Side-chain replacements in a minibinder against quinol monooxygenase YgiN

A proline, set in a loop between a helix and a strand, is the most distinctive residue of this site on Planococcus quinol monooxygenase YgiN. All the structures and effects on binding described here come from computation, and none has been measured.

The target sequence is: MLIIHAHLQVKPDQEQAFLEASKPLIQASRAEAGNLSYDLKKSTDQDHHYTMVETWQDAASIEAHNTSTHFTAFVGQAQAFMAAPMDVTVYAGERVQK

The starting minibinder, 91 residues long, is: GKKIKNGLAVAQTQAENTLYPEKEFSDEQILRKLKRIKEVVDNALDISDDVKKEFNKLFEEAKDKKTRRKALRKIARLLTKEFREYLRRNQ

Co-folded model of the target and the binder:
């Protein structure tokens, strides 16, 4: 199982546009066969900071996601929304409790 | 190929998503990812010719299995630096 934290710093005047653009991305990503979860989280203490928290079956599933039209279209649009480059951390592991 | 309007952001993100965990990708999968990133970089309207030349030098280094992972890290740093500079100029 692979876990992704994609940290997004959003321009204050673009935040609503970012949130609207993220909805079809989330819906399409959750429909991918290798996706286990795909959730947008907002920071409580860093204004306009978000993290996409994702879990994926394997590396091949992440590859399919990264080349998907819904992901590449969002990332291309997000260039106008972002205040900084996307910061991505990937972990490999298993769920400890059932 | 198709011209890509926001190719820098796409290429930077694709490079970041391949760095860790490296052992979860086969050498063939890594090379396939690098070829896809190259297509984006080569067709990007928002990447300068100088940056494309530097990318392609690192891409050639990445063809060698011994230097592939190090070259991938350098590619990610290059694209992150360029995207950060792009954002600063357009604030």
């Amino acid at each position: 199982m692979l876990i992704i934290h994609a940290h997004l710093q959003v321009k204050p005047d673009q935040e609503q546009a970012f949130l609207e653009a993220s909805k079809p991305l989330i819906q399409a990503s959750r429909a991918e066969a290798g996706n286990l979860s795909y959730d947008l989280k907002k920071s409580t203490d860093q204004d306009h900071h978000y993290t996409m928290v994702e879990t994926w079956q394997d590396a091949a599933s992440i590859e399919a996601h990264n080349t998907s039209t819904h992901f590449t279209a969002f990332v291309g649009q997000a260039q106008a929304f972002m205040a900084a480059p996307m910061d991505v951390t990937v972990y490999a592991g298993e769920r400890v409790q059932k | 190929g198709k011209k890509i309007k926001n190719g820098l952001a796409v290429a930077q993100t694709q490079a970041e998503n391949t760095l860790y965990p490296e052992k979860e990708f086969s050498d063939e999968q890594i090379l396939r990812k690098l070829k896809r990133i190259k297509e984006v970089v080569d067709n990007a309207l928002d990447i300068s010719d100088d940056v494309k030349k530097e990318f392609n030098k690192l891409f050639e280094e990445a063809k060698d299995k011994k230097t592939r992972r190090k070259a991938l890290r350098k590619i990610a740093r290059l694209l992150t630096k360029e995207f950060r500079e792009y954002l600063r100029r357009n604030q």

Each step makes one replacement in the incumbent, the best binder so far. A replacement is carried forward only if it improves the prediction.

Step 1, Arg84→Met in the binder's fourth helix, is expected to give a weaker binder. A charged side chain becomes nonpolar, but neither version can be placed reliably on the target, so contacts cannot explain the result.

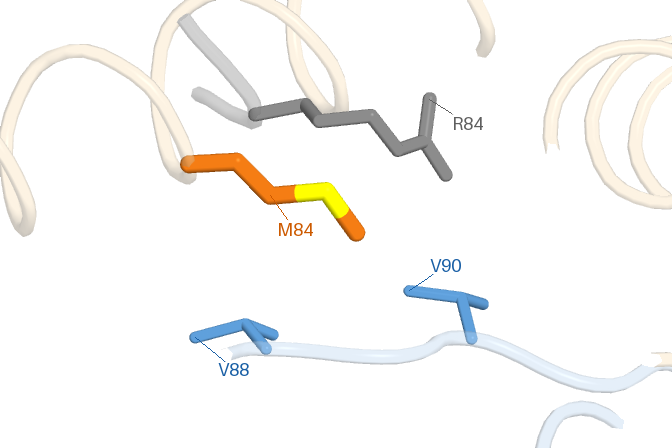
Arg84→Met near target Val88 and Val90, with the old binder laid onto the new pose, the old side chain gray, the new one orange and target residues blue. The close-ups each come from a single predicted structure, whose polar contacts are dashed; a bond that most other predictions lack is treated as absent in the text.

Step 2 changes its neighbor, Phe83→Tyr, and the predicted binding is stronger. The binder now takes a defined pose, with Tyr83 against target Gln79 and Pro85. The added hydroxyl may suit this partly polar surface while the ring covers the proline. This variant becomes the incumbent.

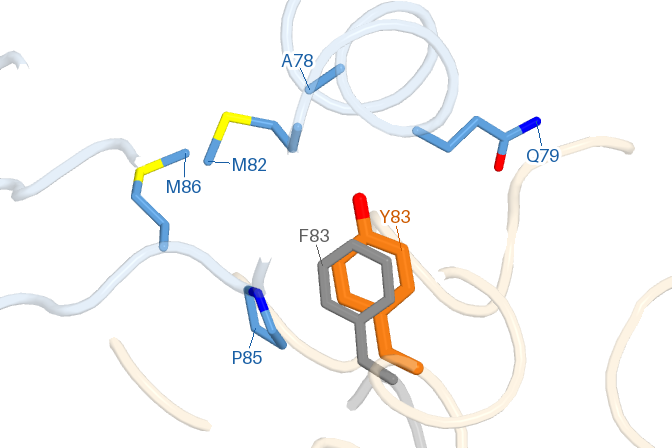
Phe83→Tyr with target Gln79, Met82 and Pro85.

With Asn6→Leu, in the loop before the binder's first helix, step 3 is expected to yield a much weaker binder. Asn6 lies against target Gly76 and Gln79 and hydrogen-bonds to the Gly76 backbone. Leucine's side chain is bulkier and cannot make that bond, and the pose becomes uncertain.

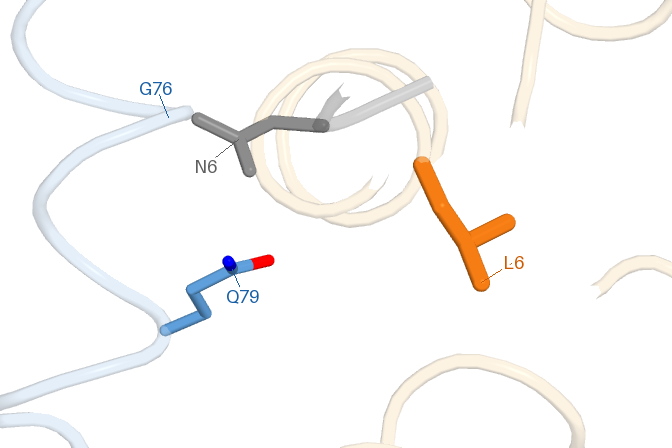
Asn6→Leu, laid onto the earlier pose, beside target Gly76 and Gln79.

Step 4, Ala9→Tyr in the first helix, also weakens predicted binding sharply. Alanine only grazes target Val75 and Gln79, and with tyrosine no reliable pose emerges. The gap is probably too narrow for a ring.

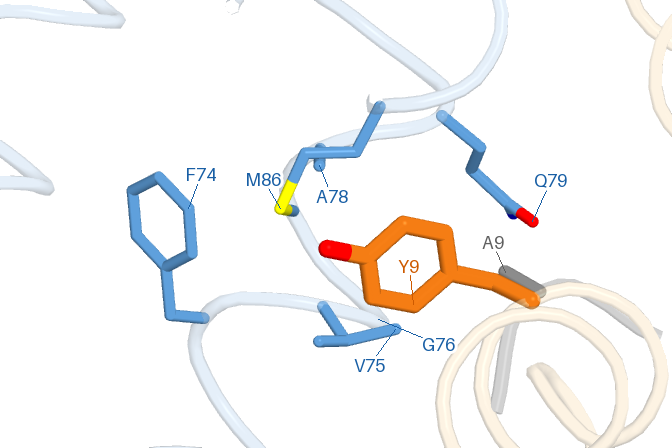
Ala9→Tyr on the earlier pose, near target Val75, Ala78 and Gln79.

One turn along, Gln12→Tyr in step 5 is expected to make a far weaker binder. The glutamine just brushes target Pro85, yet the tyrosine variant has no settled placement. So light a contact does not explain so large a loss.

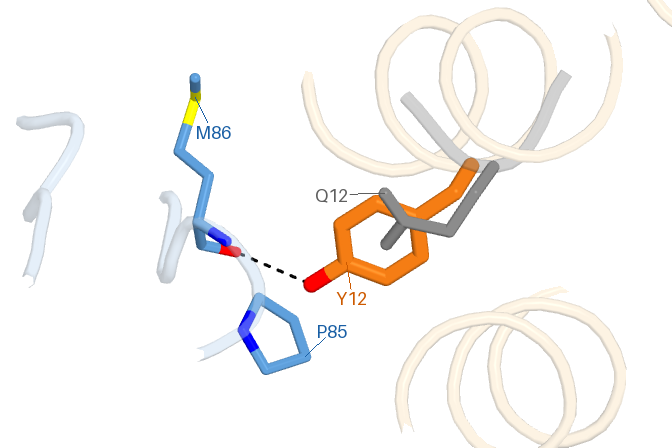
Gln12→Tyr beside target Pro85 and Met86.

Step 6 is Val10→Gln, and the modelled binding is much weaker. Valine rests on target Thr72, whereas glutamine leaves the pose unresolved. A short, nonpolar side chain likely fits between the two helices better than a longer amide that needs hydrogen-bond partners.

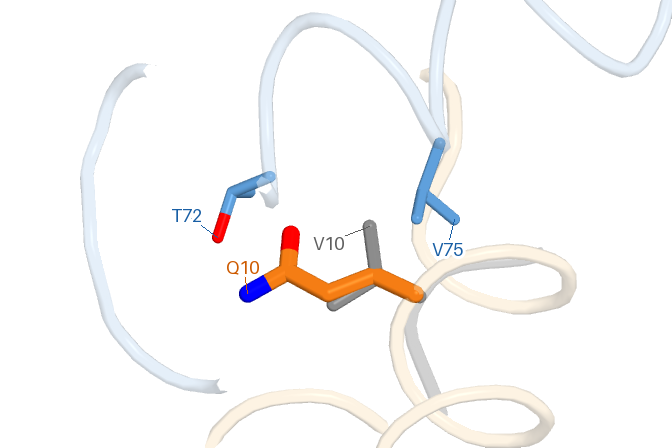
Val10→Gln on the earlier pose, with target Thr72 and Val75.

Step 7 returns to the loop with Asn6→Ile, again expected to be a far weaker binder. The contacts with target Gly76 and Gln79 give way to an uncertain pose. Together with leucine, this suggests that branched hydrocarbon fits poorly here.

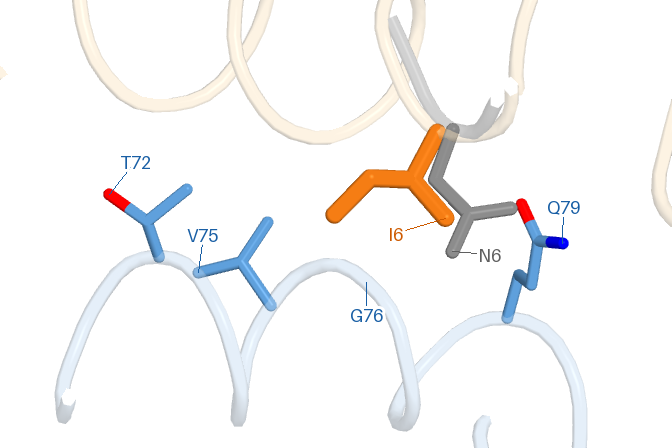
Asn6→Ile on the earlier pose, near target Val75, Gly76 and Gln79.

In step 8, Tyr86→Lys in the fourth helix lowers the predicted binding strength. Tyrosine both hydrogen-bonds to target Gln79 and packs against it, while lysine keeps only the bond. The ring's flat surface therefore seems to contribute in its own right.

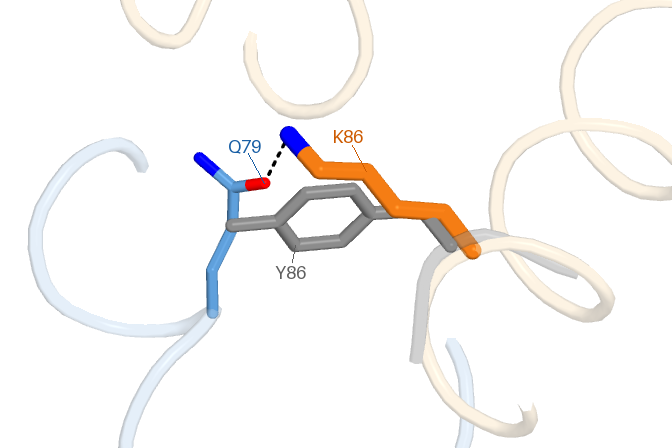
Tyr86→Lys next to target Gln79.

A much weaker binder is expected from step 9, Leu87→Gln. Leucine nestles among target Gln79, Ala84 and Pro85, and glutamine gives no dependable pose. The two are similar in size, so polarity against the nonpolar alanine and proline is the likely problem.

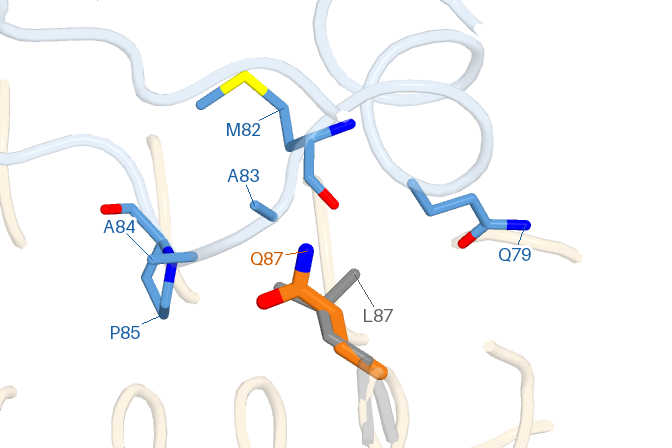
Leu87→Gln on the earlier pose, with target Gln79, Ala84 and Pro85.

Step 10, Ala9→Met, is predicted to bind far more weakly. Alanine's light touch on target Val75 and Gln79 is again replaced by an unresolved pose. Since flexible methionine fares badly too, this position apparently needs to stay small.

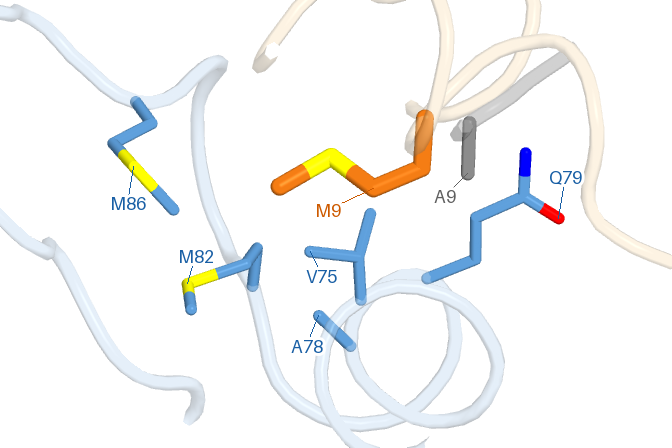
Ala9→Met near target Val75, Gln79 and Met86.

Step 11 moves to the second helix with Arg32→Met, and expected binding is about the same. Neither side chain holds a steady contact with the target. Binder Val10 loses its packing against target Thr72 at no evident cost, and the incumbent stays.

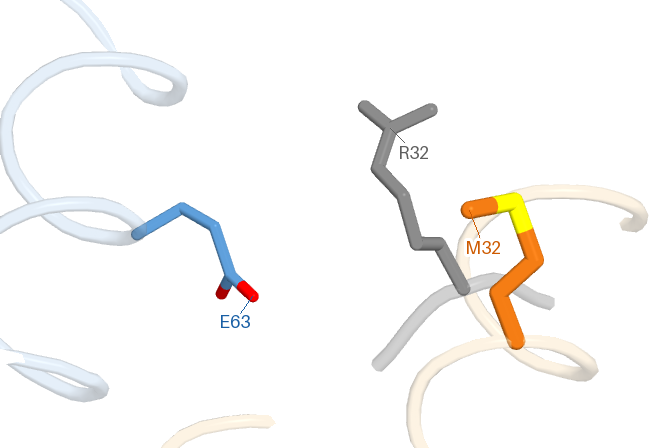
Arg32→Met with target Glu63.

Next door, Lys33→Met in step 12 is expected to produce a stronger binder, and it joins Tyr83 in the incumbent. Both residues lie against target Glu63, but the lysine makes no salt bridge there. Methionine may offer similar packing without the cost of partly burying a charge.

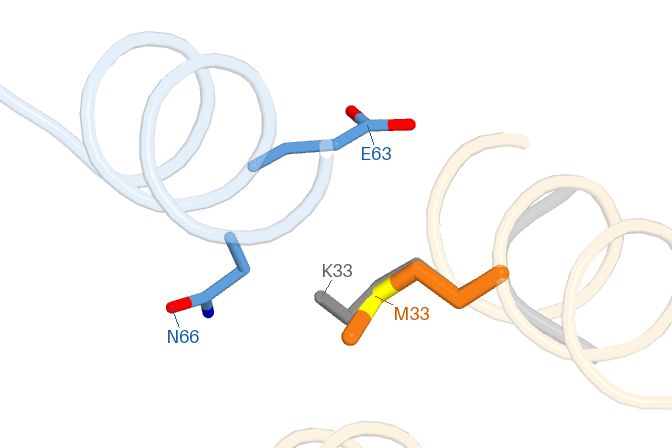
Lys33→Met beside target Glu63 and Asn66.

Step 13, Tyr20→Lys in the first helix, makes predicted binding much weaker. Tyrosine covers target Ile62 and Val90, and the lysine variant cannot be placed with confidence. In this incumbent, a charged chain seems a poor substitute for a ring on that hydrophobic pair.

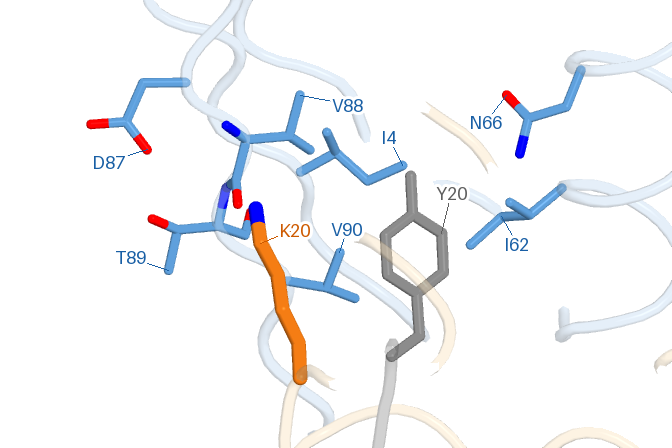
Tyr20→Lys on the earlier pose, near target Ile62, Val88 and Val90.

For step 14, Arg84→Tyr, the expectation is a far weaker binder. Arginine now leans on target Pro85, while tyrosine leaves no clear pose. As methionine also lost ground earlier, arginine's charge or reach may matter, though the contact does not show which.

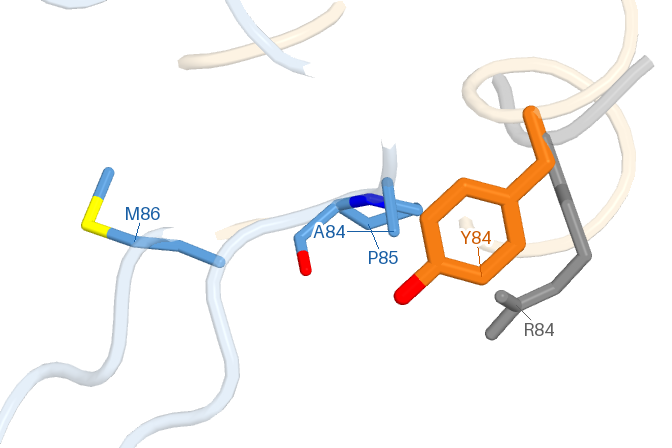
Arg84→Tyr on the earlier pose, with target Ala84, Pro85 and Met86.

Step 15, Arg36→Val in the second helix, is also expected to bind much more weakly. Arginine forms a salt bridge with target Glu63 and rests against Thr67. Valine is short, uncharged and less suited to a helix, any of which could account for its uncertain pose.

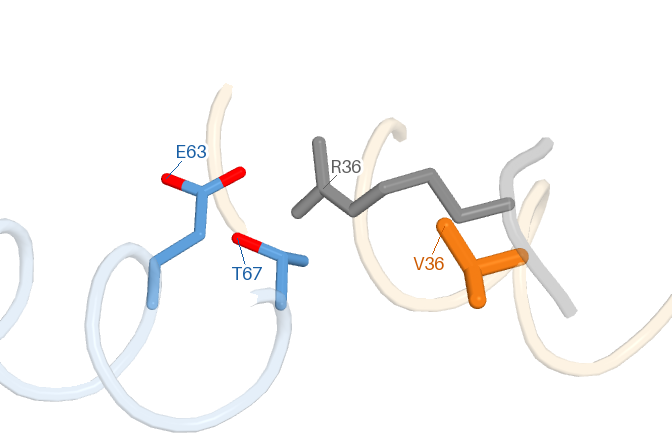
Arg36→Val near target Glu63 and Thr67.

Pro21→Ala, in the first helix, is step 16, and it is expected to be a far stronger binder. Both residues touch target Val90, and elsewhere binder Tyr86 regains its hydrogen bond to target Gln79. The likely benefit lies in the backbone, since proline lacks the amide hydrogen that a regular helix needs. Ala21 is carried forward.

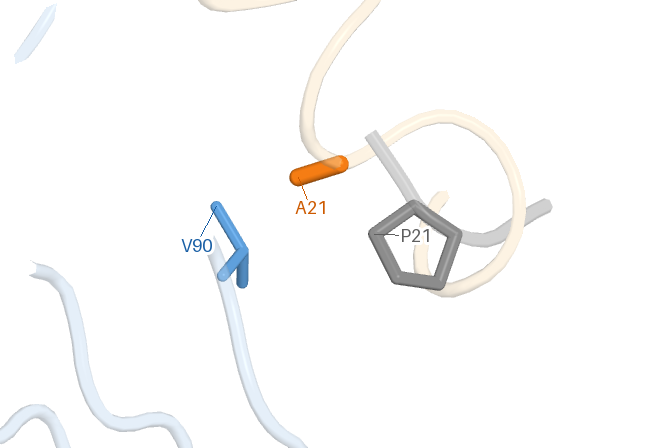
Pro21→Ala beside target Val90, with the old binder laid onto the new pose.

Step 17 repeats Tyr20→Lys, and this time a stronger binder is predicted, which becomes the incumbent. With Ala21 present, Tyr20 sits on target Val88 instead of Ile62 and Val90. Lysine keeps that packing and adds a hydrogen bond to the Val88 backbone. Only binder position 21 differs from step 13, so removing the proline appears to change how its neighbor meets the target strand.

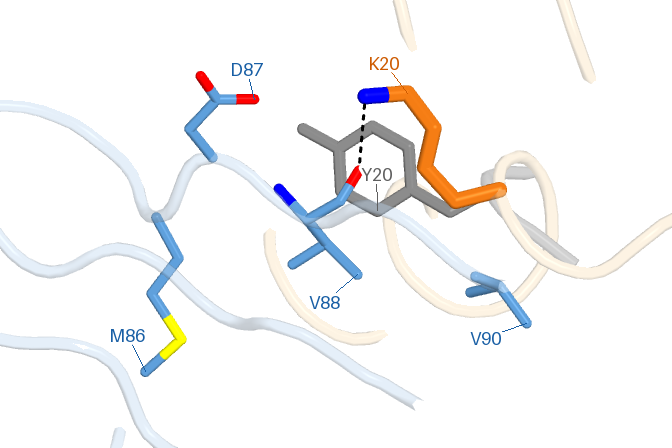
Tyr20→Lys with target Asp87, Val88 and Val90.

Step 18, Asn6→Gly, leaves expected binding essentially unchanged and is not kept. Glycine only skims target Gly76 and Gln79, giving up asparagine's hydrogen bonds to both, and binder Tyr86 loses its bond to Gln79. In possible compensation, binder Ala9 and Val10 settle onto target Val75, and binder Arg36 bonds to the backbone of target Thr67. Leucine and isoleucine thus probably suffered more from bulk or backbone preference than from missing hydrogen bonds.

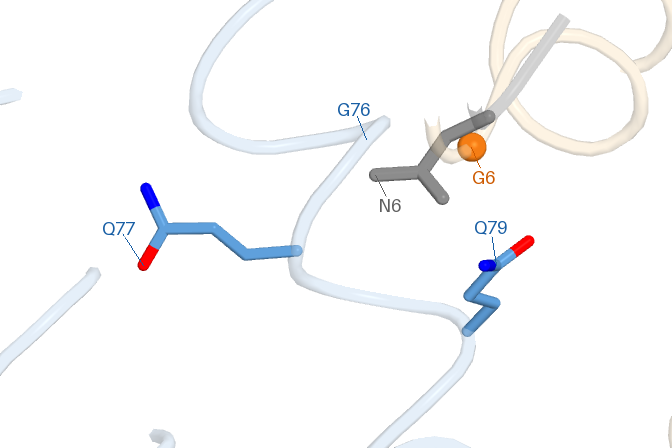
Asn6→Gly near target Gly76, Gln77 and Gln79.

Step 19, Ala21→Tyr, is expected to bind about as well as the incumbent, which stays. Where alanine touches only target Val90, tyrosine also reaches Ile4, Ile62 and Val88. Binder Lys20 gains a salt bridge to target Asp87, binder Gln29 a hydrogen bond to target Glu63, and binder Ala9 packing against target Gln79. However, binder Gln14 loses its packing and a backbone hydrogen bond with target Asn66, which may offset those gains.

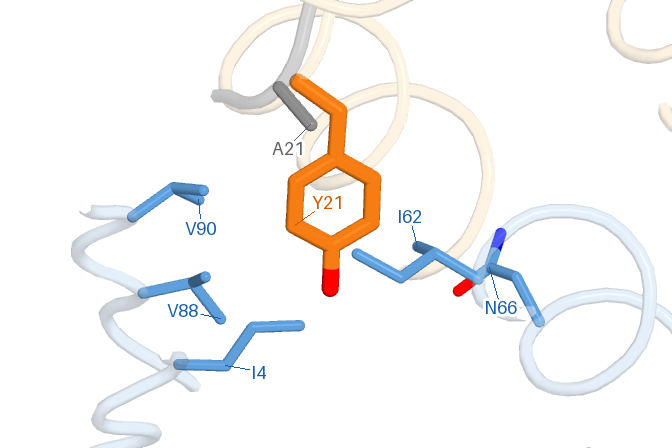
Ala21→Tyr among target Ile4, Ile62, Val88 and Val90.

The best design overall is that of step 17, which combines Tyr20→Lys, Pro21→Ala, Lys33→Met and Phe83→Tyr. It has a confidently modelled interface and is expected to be a far stronger binder than the start.

Its sequence is: GKKIKNGLAVAQTQAENTLKAEKEFSDEQILRMLKRIKEVVDNALDISDDVKKEFNKLFEEAKDKKTRRKALRKIARLLTKEYREYLRRNQ

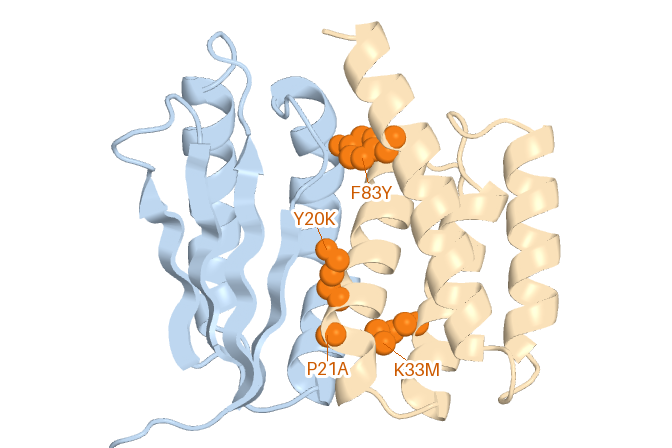
The final complex, with the target pale blue, the binder pale orange and the side chains that differ from the start as orange spheres.

Around target Gln79, Ala84 and Pro85, the predictions favor a fourth helix with tyrosines at 83 and 86, a nonpolar leucine at 87 and arginine at 84. Along the target helix from Phe71 to Gln79, they favor compact binder residues: asparagine or glycine at 6, alanine at 9 and valine at 10. Binder Thr13 also packs there, and binder Gln14 and Asn17 hydrogen-bond to target Asn66, though these three are untested.

Facing target Val88 and Val90, the predictions favor alanine or tyrosine at binder position 21 and, once the proline is gone, a lysine at 20 that can bond to the strand's backbone. Near target Glu63 and Thr67, they prefer methionine at binder position 33 and arginine at 36, although in the final model it is binder Arg32 that makes the salt bridge. The binder features they argue against are proline at 21, bulky hydrophobic side chains at 6 and 9, glutamine at 10 or 87, tyrosine at 12 or 84, and valine at 36.